Nanobody mutants against quinol monooxygenase YgiN

The target is quinol monooxygenase YgiN from Alphaproteobacteria: MYAVCVKFEIAAGQMAAFLPLVRTNAAASVRDEVGCHRFDVLTDATKPGQVFLYELYDDCAAFDVHLTTPHFHVFDDATNAMIVGKHLDLWDTVTP

The starting nanobody, numbered sequentially along its chain, is: EVQLVESGGGLVQAGGSLRLSCVASGITNMDLGMAWYRQPPGNERDWVATIAGEATNYADSVKGRFTVSRDNAKNTLYLQMNSLEPEDTATYYCWDHYSRIWGQGTLVTVSS

A model of the two together, with the target as the first chain:
């Protein structure tokens, strides 16, 4: 399996708008993408303005398909102005 | 620093074709998703097409008429637009998902 870890820093006052959008994208990814097995949205009260995504795909090609989906583009377009930092960390091997 | 420069826009008659180019500088990994968007006059920006790795996808309104491609050796994203319609009139922007950078846009006008 292929793991994608994303850390977002969200602009002040934008968390309430951001979270429904990322949760909608997460649900659509697991529902509609045969190659997406998991899409967790993580928050922590001691880390205000931070959102962490843990995503599992069949392989790198399945993640490429995710990046082409309509639900991803709706999310990406709606949230671009809310994001002040983004870090992407990719892992090609997952041992359960 | 990432910069994206679009070109290839212009005036074309309905049924015609254009090829747009987007030259990226400062980015060395175009595989992590690049897209074309368009903003029709007086309207919201709409997604058009995306390429990531070998995967491509298109908005329903352009499927079968537009083709997105890239040349990694030239750091260039392309949009081949065929069978153009007046509704395709817009400023076309390229977008790099990884760096979250927009280009300046290139205007396409399709006359009837």
């Amino acid at each position: 399996m292929y793991a994608v870890c994303v850390k977002f820093e969200i602009a002040a006052g934008q968390m309430a708008a951001f979270l429904p959008l990322v949760r909608t994208n997460a649900a659509a990814s697991v529902r509609d993408e045969v190659g997406c097995h998991r899409f967790d949205v993580l928050t922590d009260a001691t880390k205000p303005g931070q959102v962490f995504l843990y995503e599992l795909y069949d392989d790198c090609a399945a993640f490429d398909v995710h990046l082409t989906t309509p639900h991803f583009h709706v999310f990406d377009d709606a949230t671009n102005a809310m994001i002040v930092g983004k870090h992407l960390d990719l892992w090609d091997t997952v041992t359960p | 620093e990432v910069q994206l420069v679009e070109s290839g826009g212009g005036l074309v008659q309905a049924g015609g074709s254009l090829r747009l180019s987007c030259v990226a500088s400062g980015i060395t990994n175009m595989d992590l998703g690049m897209a074309w968007y368009r903003q029709p006059p007086g309207n919201e920006r709409d997604w058009v097409a995306t390429i990531a790795g070998e995967a491509t996808n298109y908005a329903d309104s352009v499927k079968g008429r537009f083709t997105v491609s890239r040349d990694n050796a030239k750091n260039t994203l392309y949009l081949q637009m065929n069978s153009l319609e007046p509704e395709d009139t817009a400023t076309y922007y390229c977008w790099d998902h990884y760096s979250r950078i927009w280009g300046q846009g290139t205007l396409v006008t399709v006359s009837s």

All structures and effects reported here are computed, not measured.

In the event of p.Trp95Arg/p.His97Thr, affinity for the target will probably increase. In the binder's CDR3, Trp95 hydrogen bonds to target Asp76, whereas Arg95 forms a salt bridge with it and hydrogen bonds to target Asn80. Thr97 keeps the histidine's packing against target Phe72 but drops its bond to target Lys86. Charge pairing plausibly helps, though neither mutation is tested alone. This mutant becomes the template, the best design so far, on which subsequent mutants are built and against which they are judged.

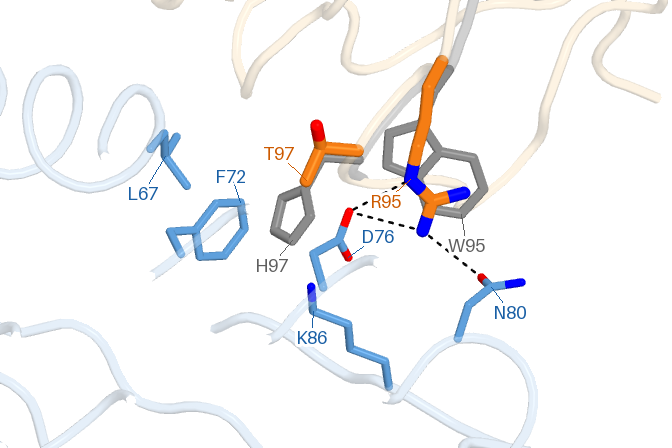
Mutations p.Trp95Arg/p.His97Thr, with old side chains in gray, new ones in orange, and target residues including Phe72, Asp76 and Asn80 in blue. Throughout, dashed lines are the polar contacts of just the one model drawn; the discussion ignores those that don't recur across predictions.

Mutant p.Ala35Pro/p.Ala55Val is expected to improve binding. In CDR1, Pro35 rests against target His73, which alanine only grazes. In CDR2, Val55 keeps contact with target Asp64 and Val65 and also reaches Thr68. Binder Tyr37 gains a hydrogen bond to the backbone of target His73. Modestly larger nonpolar side chains may fill out the fit to this helical surface. Both are carried forward.

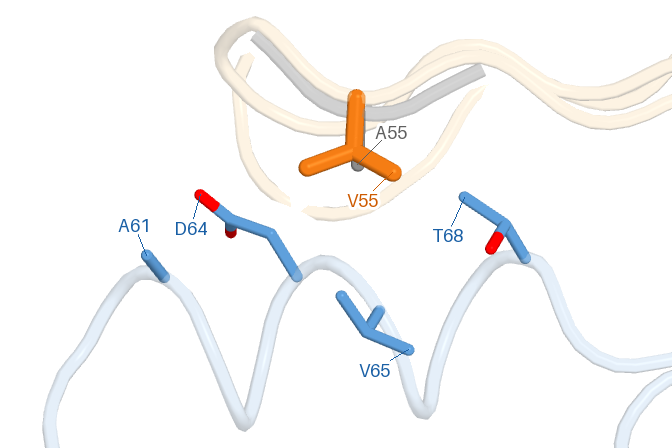
Mutation p.Ala55Val beside target Asp64, Val65 and Thr68.

Mutant p.Arg100Leu is predicted to be affinity-enhancing. This CDR3 position gives up a hydrogen bond to the backbone of target Ile83 but still lies against Ile83 and Lys86, whose hydrocarbon portions may suit leucine. Binder Tyr37 gains a hydrogen bond to target Asp76, and the Thr97 backbone gains one to target Lys86. Binder Arg95 settles against target Asp76 and loses its bond to Asn80. Leu100 joins the template.

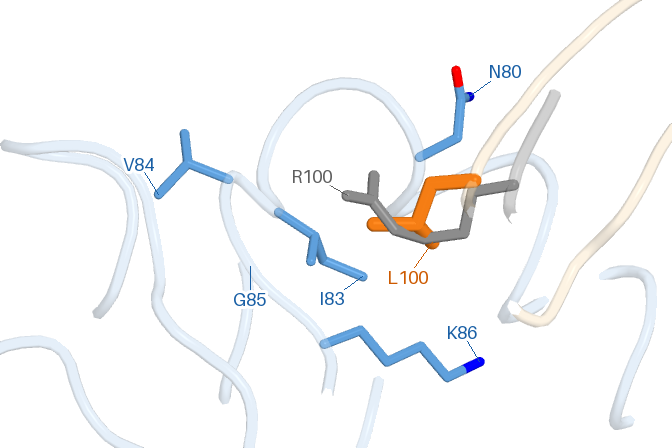
Mutation p.Arg100Leu beside target Ile83 and Lys86.

With p.Asp31Thr/p.Thr97Phe, affinity will probably decrease. Either residue at CDR1 position 31 only brushes target Asp64. Phe97 retains the threonine's contacts and adds target Leu67, but binder Pro35 loses its packing against target His73. The bulky ring may shift the binder, and the mutant is set aside.

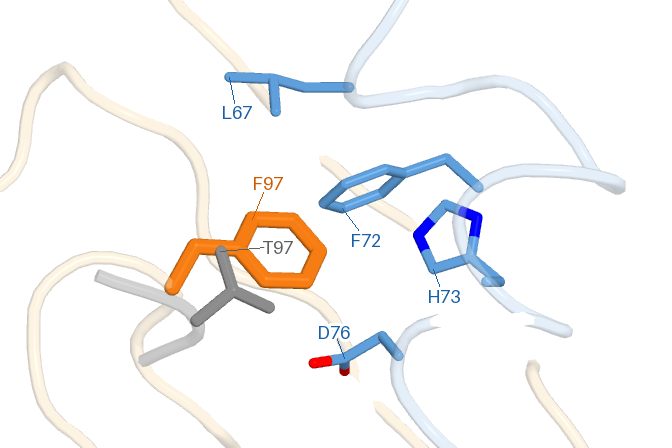
Mutation p.Thr97Phe among target Leu67, Phe72, His73 and Asp76.

Mutant p.Gly33Leu/p.Thr97Leu is expected to weaken binding greatly. Gly33 in CDR1 lightly touches target Leu67, while Leu33 finds no stable partner. Leu97 stays against target Phe72 but leaves Asp76, and binder Tyr37 loses its bond to the target His73 backbone. The added bulk buys no new contact, and neither leucine is kept.

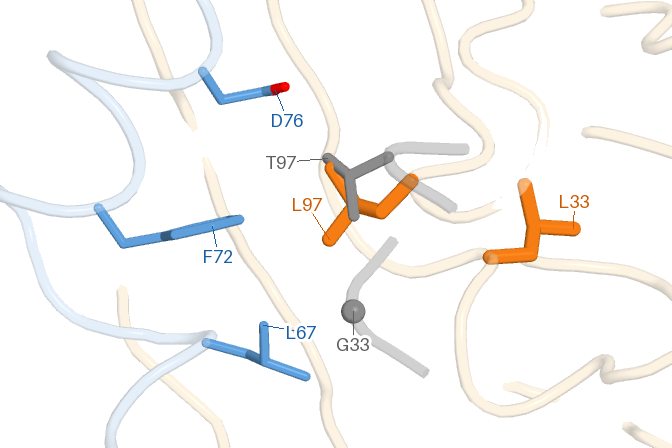
Mutations p.Gly33Leu/p.Thr97Leu with target Leu67, Phe72 and Asp76.

Mutant p.Pro35Ala/p.Asn57Phe/p.Tyr98Ile is computed to be strongly affinity-lowering. In the template, Pro35 meets target His73, Asn57 in CDR2 hydrogen bonds to the backbone of target Thr68, and Tyr98 in CDR3 leans on target Leu88. A phenylalanine side chain cannot make that hydrogen bond, but the mutant cannot be placed reliably on the target, so the cause remains open.

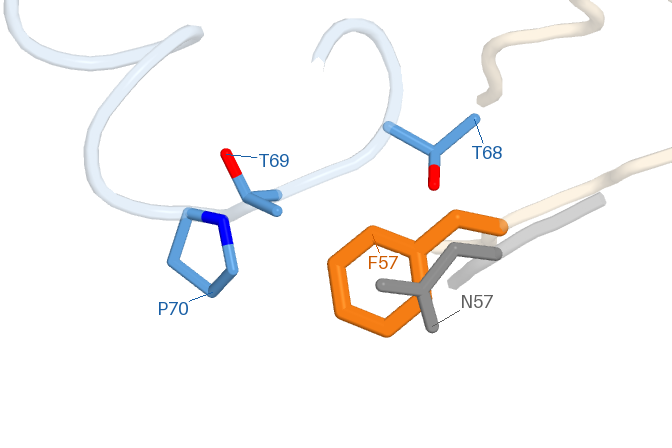
Mutation p.Asn57Phe near target Thr68, Thr69 and Pro70.

In the event of p.Pro35Ser/p.Ala52Leu/p.Thr97Ser, affinity will probably fall sharply. Ala52 in CDR2 sits against target Asp64 and Leu67, where leucine may not fit, and Ser35 offers target His73 less nonpolar surface than proline. Ser97 removes a methyl group near target Phe72. The modelled complex is too uncertain to show the new contacts.

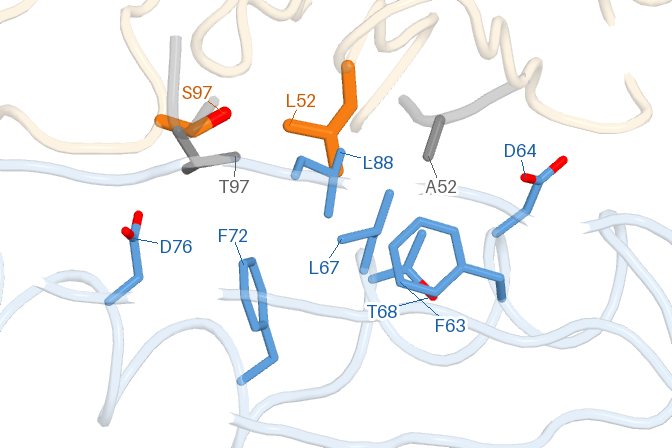
Mutations p.Ala52Leu/p.Thr97Ser with target Asp64, Leu67, Phe72 and Asp76.

Mutation p.Ala52Thr is expected to weaken binding severely. This single change is enough to leave the binder without a dependable placement. The space by target Asp64 and Leu67 seems to admit a methyl group but not a branched side chain, which would also fit the preceding leucine result.

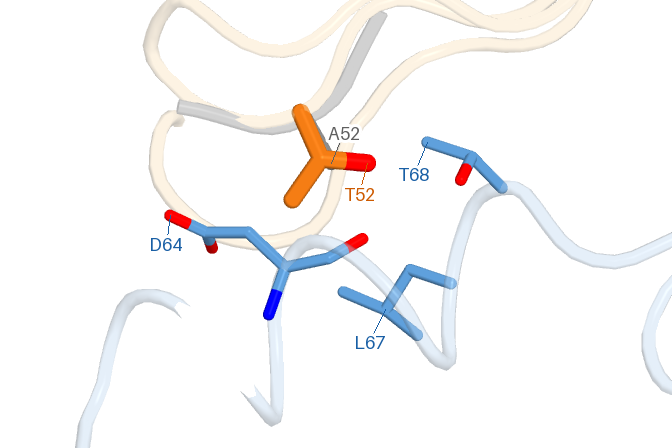
Mutation p.Ala52Thr laid onto the template's pose, near target Asp64, Leu67 and Thr68.

Mutant p.Met30Arg is predicted to be affinity-preserving. Met30 in CDR1 has no lasting target contact, and arginine only skims target Leu88 and Leu90, which offer its charge no partner. Binder Arg95 regains its hydrogen bond to target Asn80 without evident benefit. The template is unchanged.

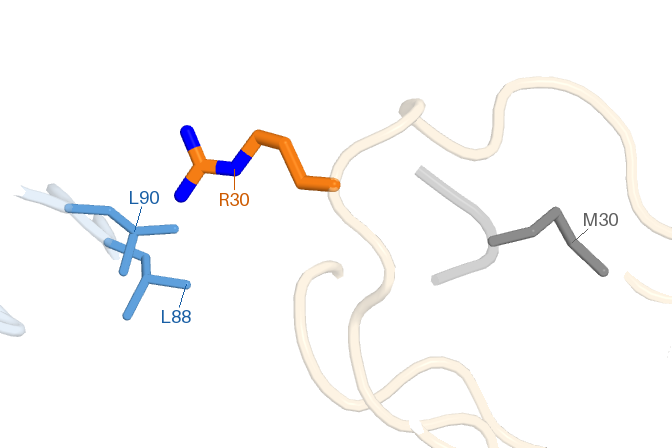
Mutation p.Met30Arg near target Leu88 and Leu90, with the template laid onto the mutant's pose.

With p.Leu32Met/p.Thr50Trp/p.Ala52Asp, affinity will probably drop steeply. In the template, Leu32 in CDR1 contacts target Leu88, while Thr50 in CDR2 fits against target Thr68 and His73 and hydrogen bonds to the latter. No reliable complex emerges for the mutant. Tryptophan may be too large, and Asp52 would put a negative charge beside target Asp64.

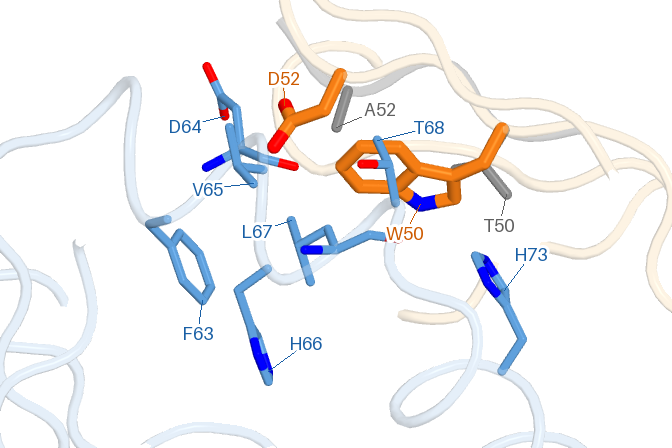
Mutations p.Thr50Trp/p.Ala52Asp laid onto the template's pose, with target Asp64, Leu67, Thr68 and His73.

Mutant p.Glu54Arg/p.Arg95Ser is expected to bind much more weakly. CDR2 position 54 hardly reaches target Asp64 with either charge. Ser95 loses the arginine's salt bridge and packing with target Asp76, and binder Tyr37 loses its bond to the same aspartate. The contacts point to position 95 as the likelier cause.

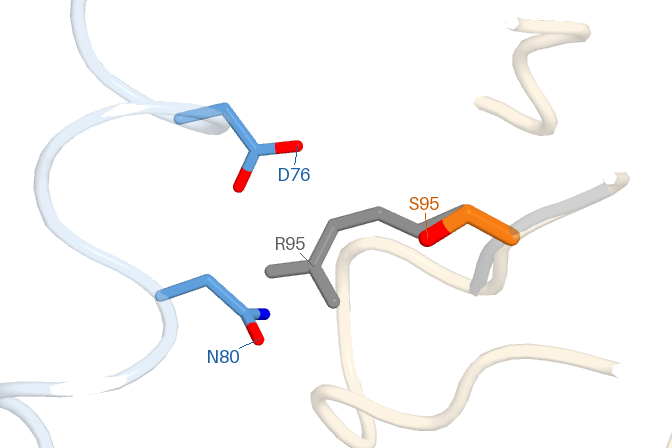
Mutation p.Arg95Ser with target Asp76 and Asn80.

Mutant p.Ala52Arg/p.Glu54His is modelled as strongly affinity-lowering. Arg52 could in principle pair with target Asp64, yet no convincing binding arrangement appears. Since binder Glu54 is peripheral, crowding at position 52 is again a reasonable inference.

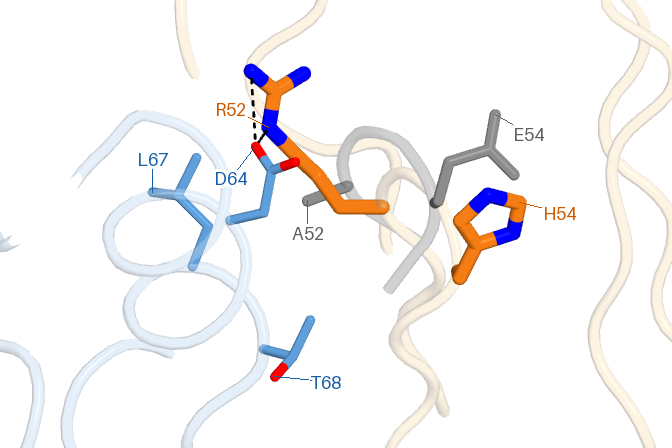
Mutations p.Ala52Arg/p.Glu54His near target Asp64, Leu67 and Thr68.

In the event of p.Asp31Gly/p.Thr97Ser, affinity will probably stay put. Binder position 31 remains at the fringe of target Asp64. Ser97 keeps its contacts with target Phe72 and Lys86 and trades packing against Asp76 for a hydrogen bond, while binder Arg95 bonds to target Asn80 again. Neither mutation is adopted.

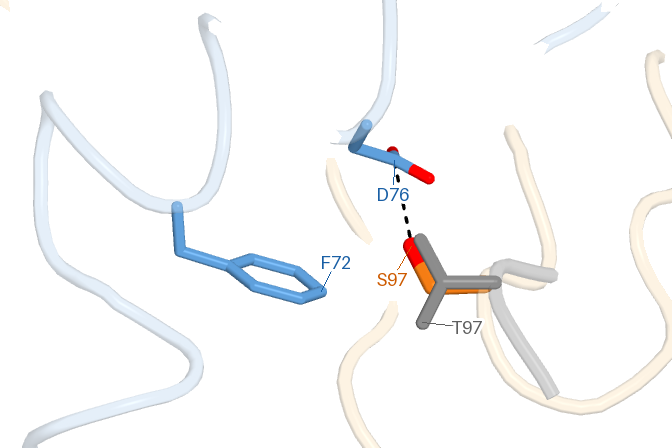
Mutation p.Thr97Ser beside target Phe72 and Asp76.

Mutant p.Val55His/p.Asn57Val/p.Leu100Met is expected to weaken binding greatly. Binder Val55 and Asn57 both contact target Thr68; histidine adds bulk there, and valine lacks the amide for hydrogen bonding. Methionine keeps position 100 nonpolar near target Ile83. With the mutant's placement unresolved, these effects cannot be separated.

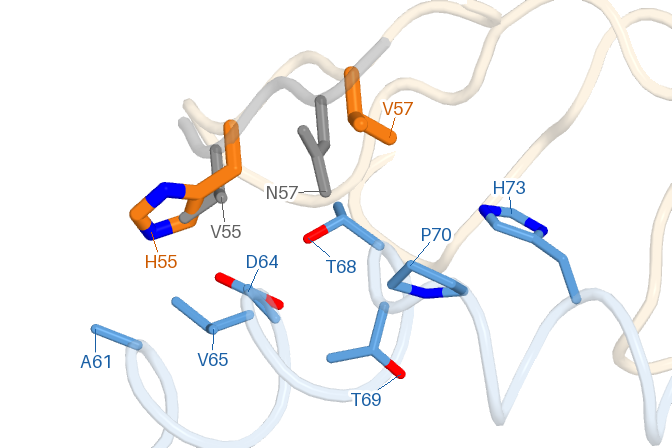
Mutations p.Val55His/p.Asn57Val with target Asp64, Val65 and Thr68.

Mutant p.Thr97Ser is predicted to be affinity-preserving. Alone, serine again hydrogen bonds to target Asp76 and stays against Phe72, so the threonine's methyl group appears dispensable. This suggests that the large loss with p.Pro35Ser/p.Ala52Leu/p.Thr97Ser stems from the other mutations. The template retains Thr97.

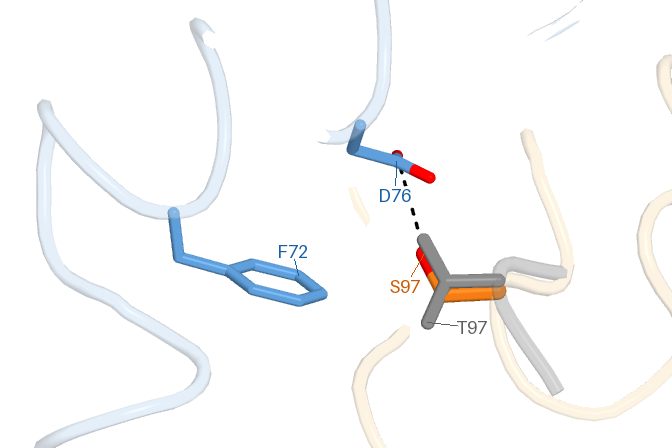
The single mutation p.Thr97Ser with target Phe72 and Asp76.

With p.Val55Ala/p.Thr97Asn/p.Leu100Arg, affinity will probably decrease sharply. Ala55 no longer reaches target Thr68, and Asn97 only grazes target Phe72 and Asp76. Arg100 hydrogen bonds to target Asn80 and the Ile83 backbone, but binder Tyr37 loses its bonds to target His73 and Asp76 and its packing against Asp77. Two of these mutations restore starting residues, and the new polar contacts apparently do not cover the losses.

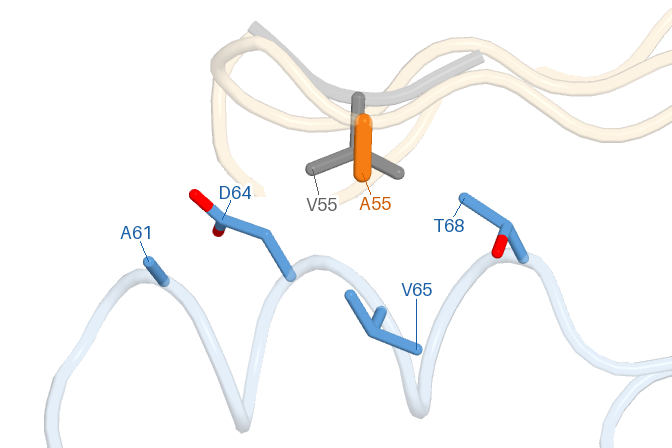
Mutation p.Val55Ala beside target Asp64, Val65 and Thr68.

Mutant p.Gly33Asn/p.Thr50Pro/p.Thr97Asn is computed to be strongly affinity-lowering. Pro50 removes the hydroxyl that bonds to target His73 and may distort the binder's strand. The asparagines add polar bulk near target Leu67 and Phe72. These explanations are tentative, as the mutant yields no trustworthy complex.

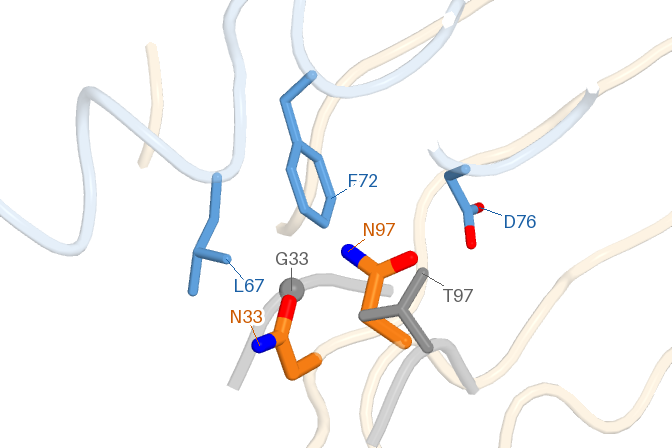
Mutations p.Gly33Asn/p.Thr97Asn laid onto the template's pose, with target Leu67, Phe72 and Asp76.

Mutant p.Asn29His/p.Met30Arg/p.Ser99Asn is expected to improve binding. None of these CDR1 and CDR3 positions holds a stable target contact before or after. Binder Arg95 recovers its bond to target Asn80, but it does so in neutral mutants too, so the contacts do not explain the gain. All three mutations are kept.

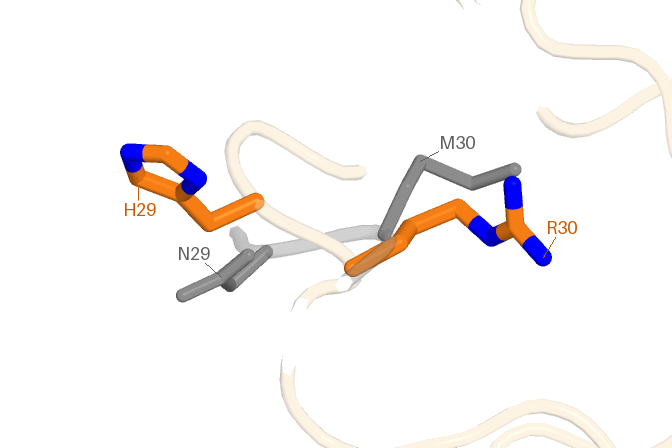
Mutations p.Asn29His/p.Met30Arg, with no target residue close enough to draw.

This last mutant is the best design overall, with a confidently modelled interface and far better predicted binding than the starting nanobody: EVQLVESGGGLVQAGGSLRLSCVASGITHRDLGMPWYRQPPGNERDWVATIAGEVTNYADSVKGRFTVSRDNAKNTLYLQMNSLEPEDTATYYCRDTYNLIWGQGTLVTVSS

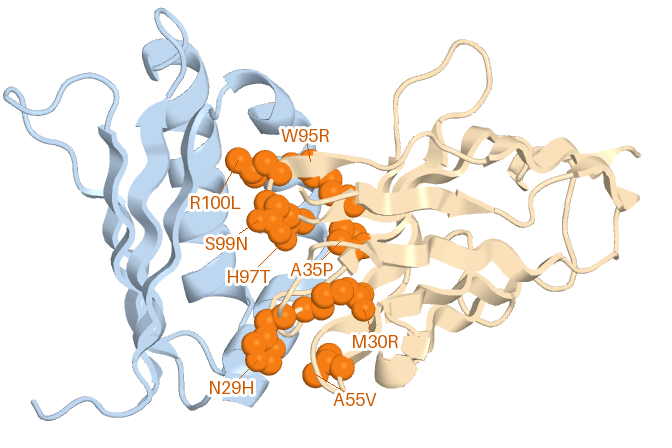
The final complex, with the target in pale blue, the binder in pale orange and side chains that differ from the start as orange spheres.

Against this target, the predictions favor a positive charge at binder position 95, paired with target Asp76, and a small hydroxyl-bearing threonine or serine at 97 beside target Phe72. They prefer leucine to arginine at 100, against target Ile83 and Lys86, and favor the compact nonpolar pair Pro35 and Val55 along the target's helices. The best design also keeps the hydrogen bonds of Thr50 and Asn57 to target His73 and Thr68, and the packing of Leu32 and Tyr98 against target Leu88. Its framework contributes too: Tyr37 and Trp47 engage target His73, Arg45 forms a salt bridge with target Asp77, and Trp102 bonds to target Asn80.

The predictions most clearly disfavor enlarging binder Ala52. On weaker evidence from combined mutations, they also discourage replacing Gly33, Thr50, Asn57 or Arg95, or putting anything larger than threonine at position 97.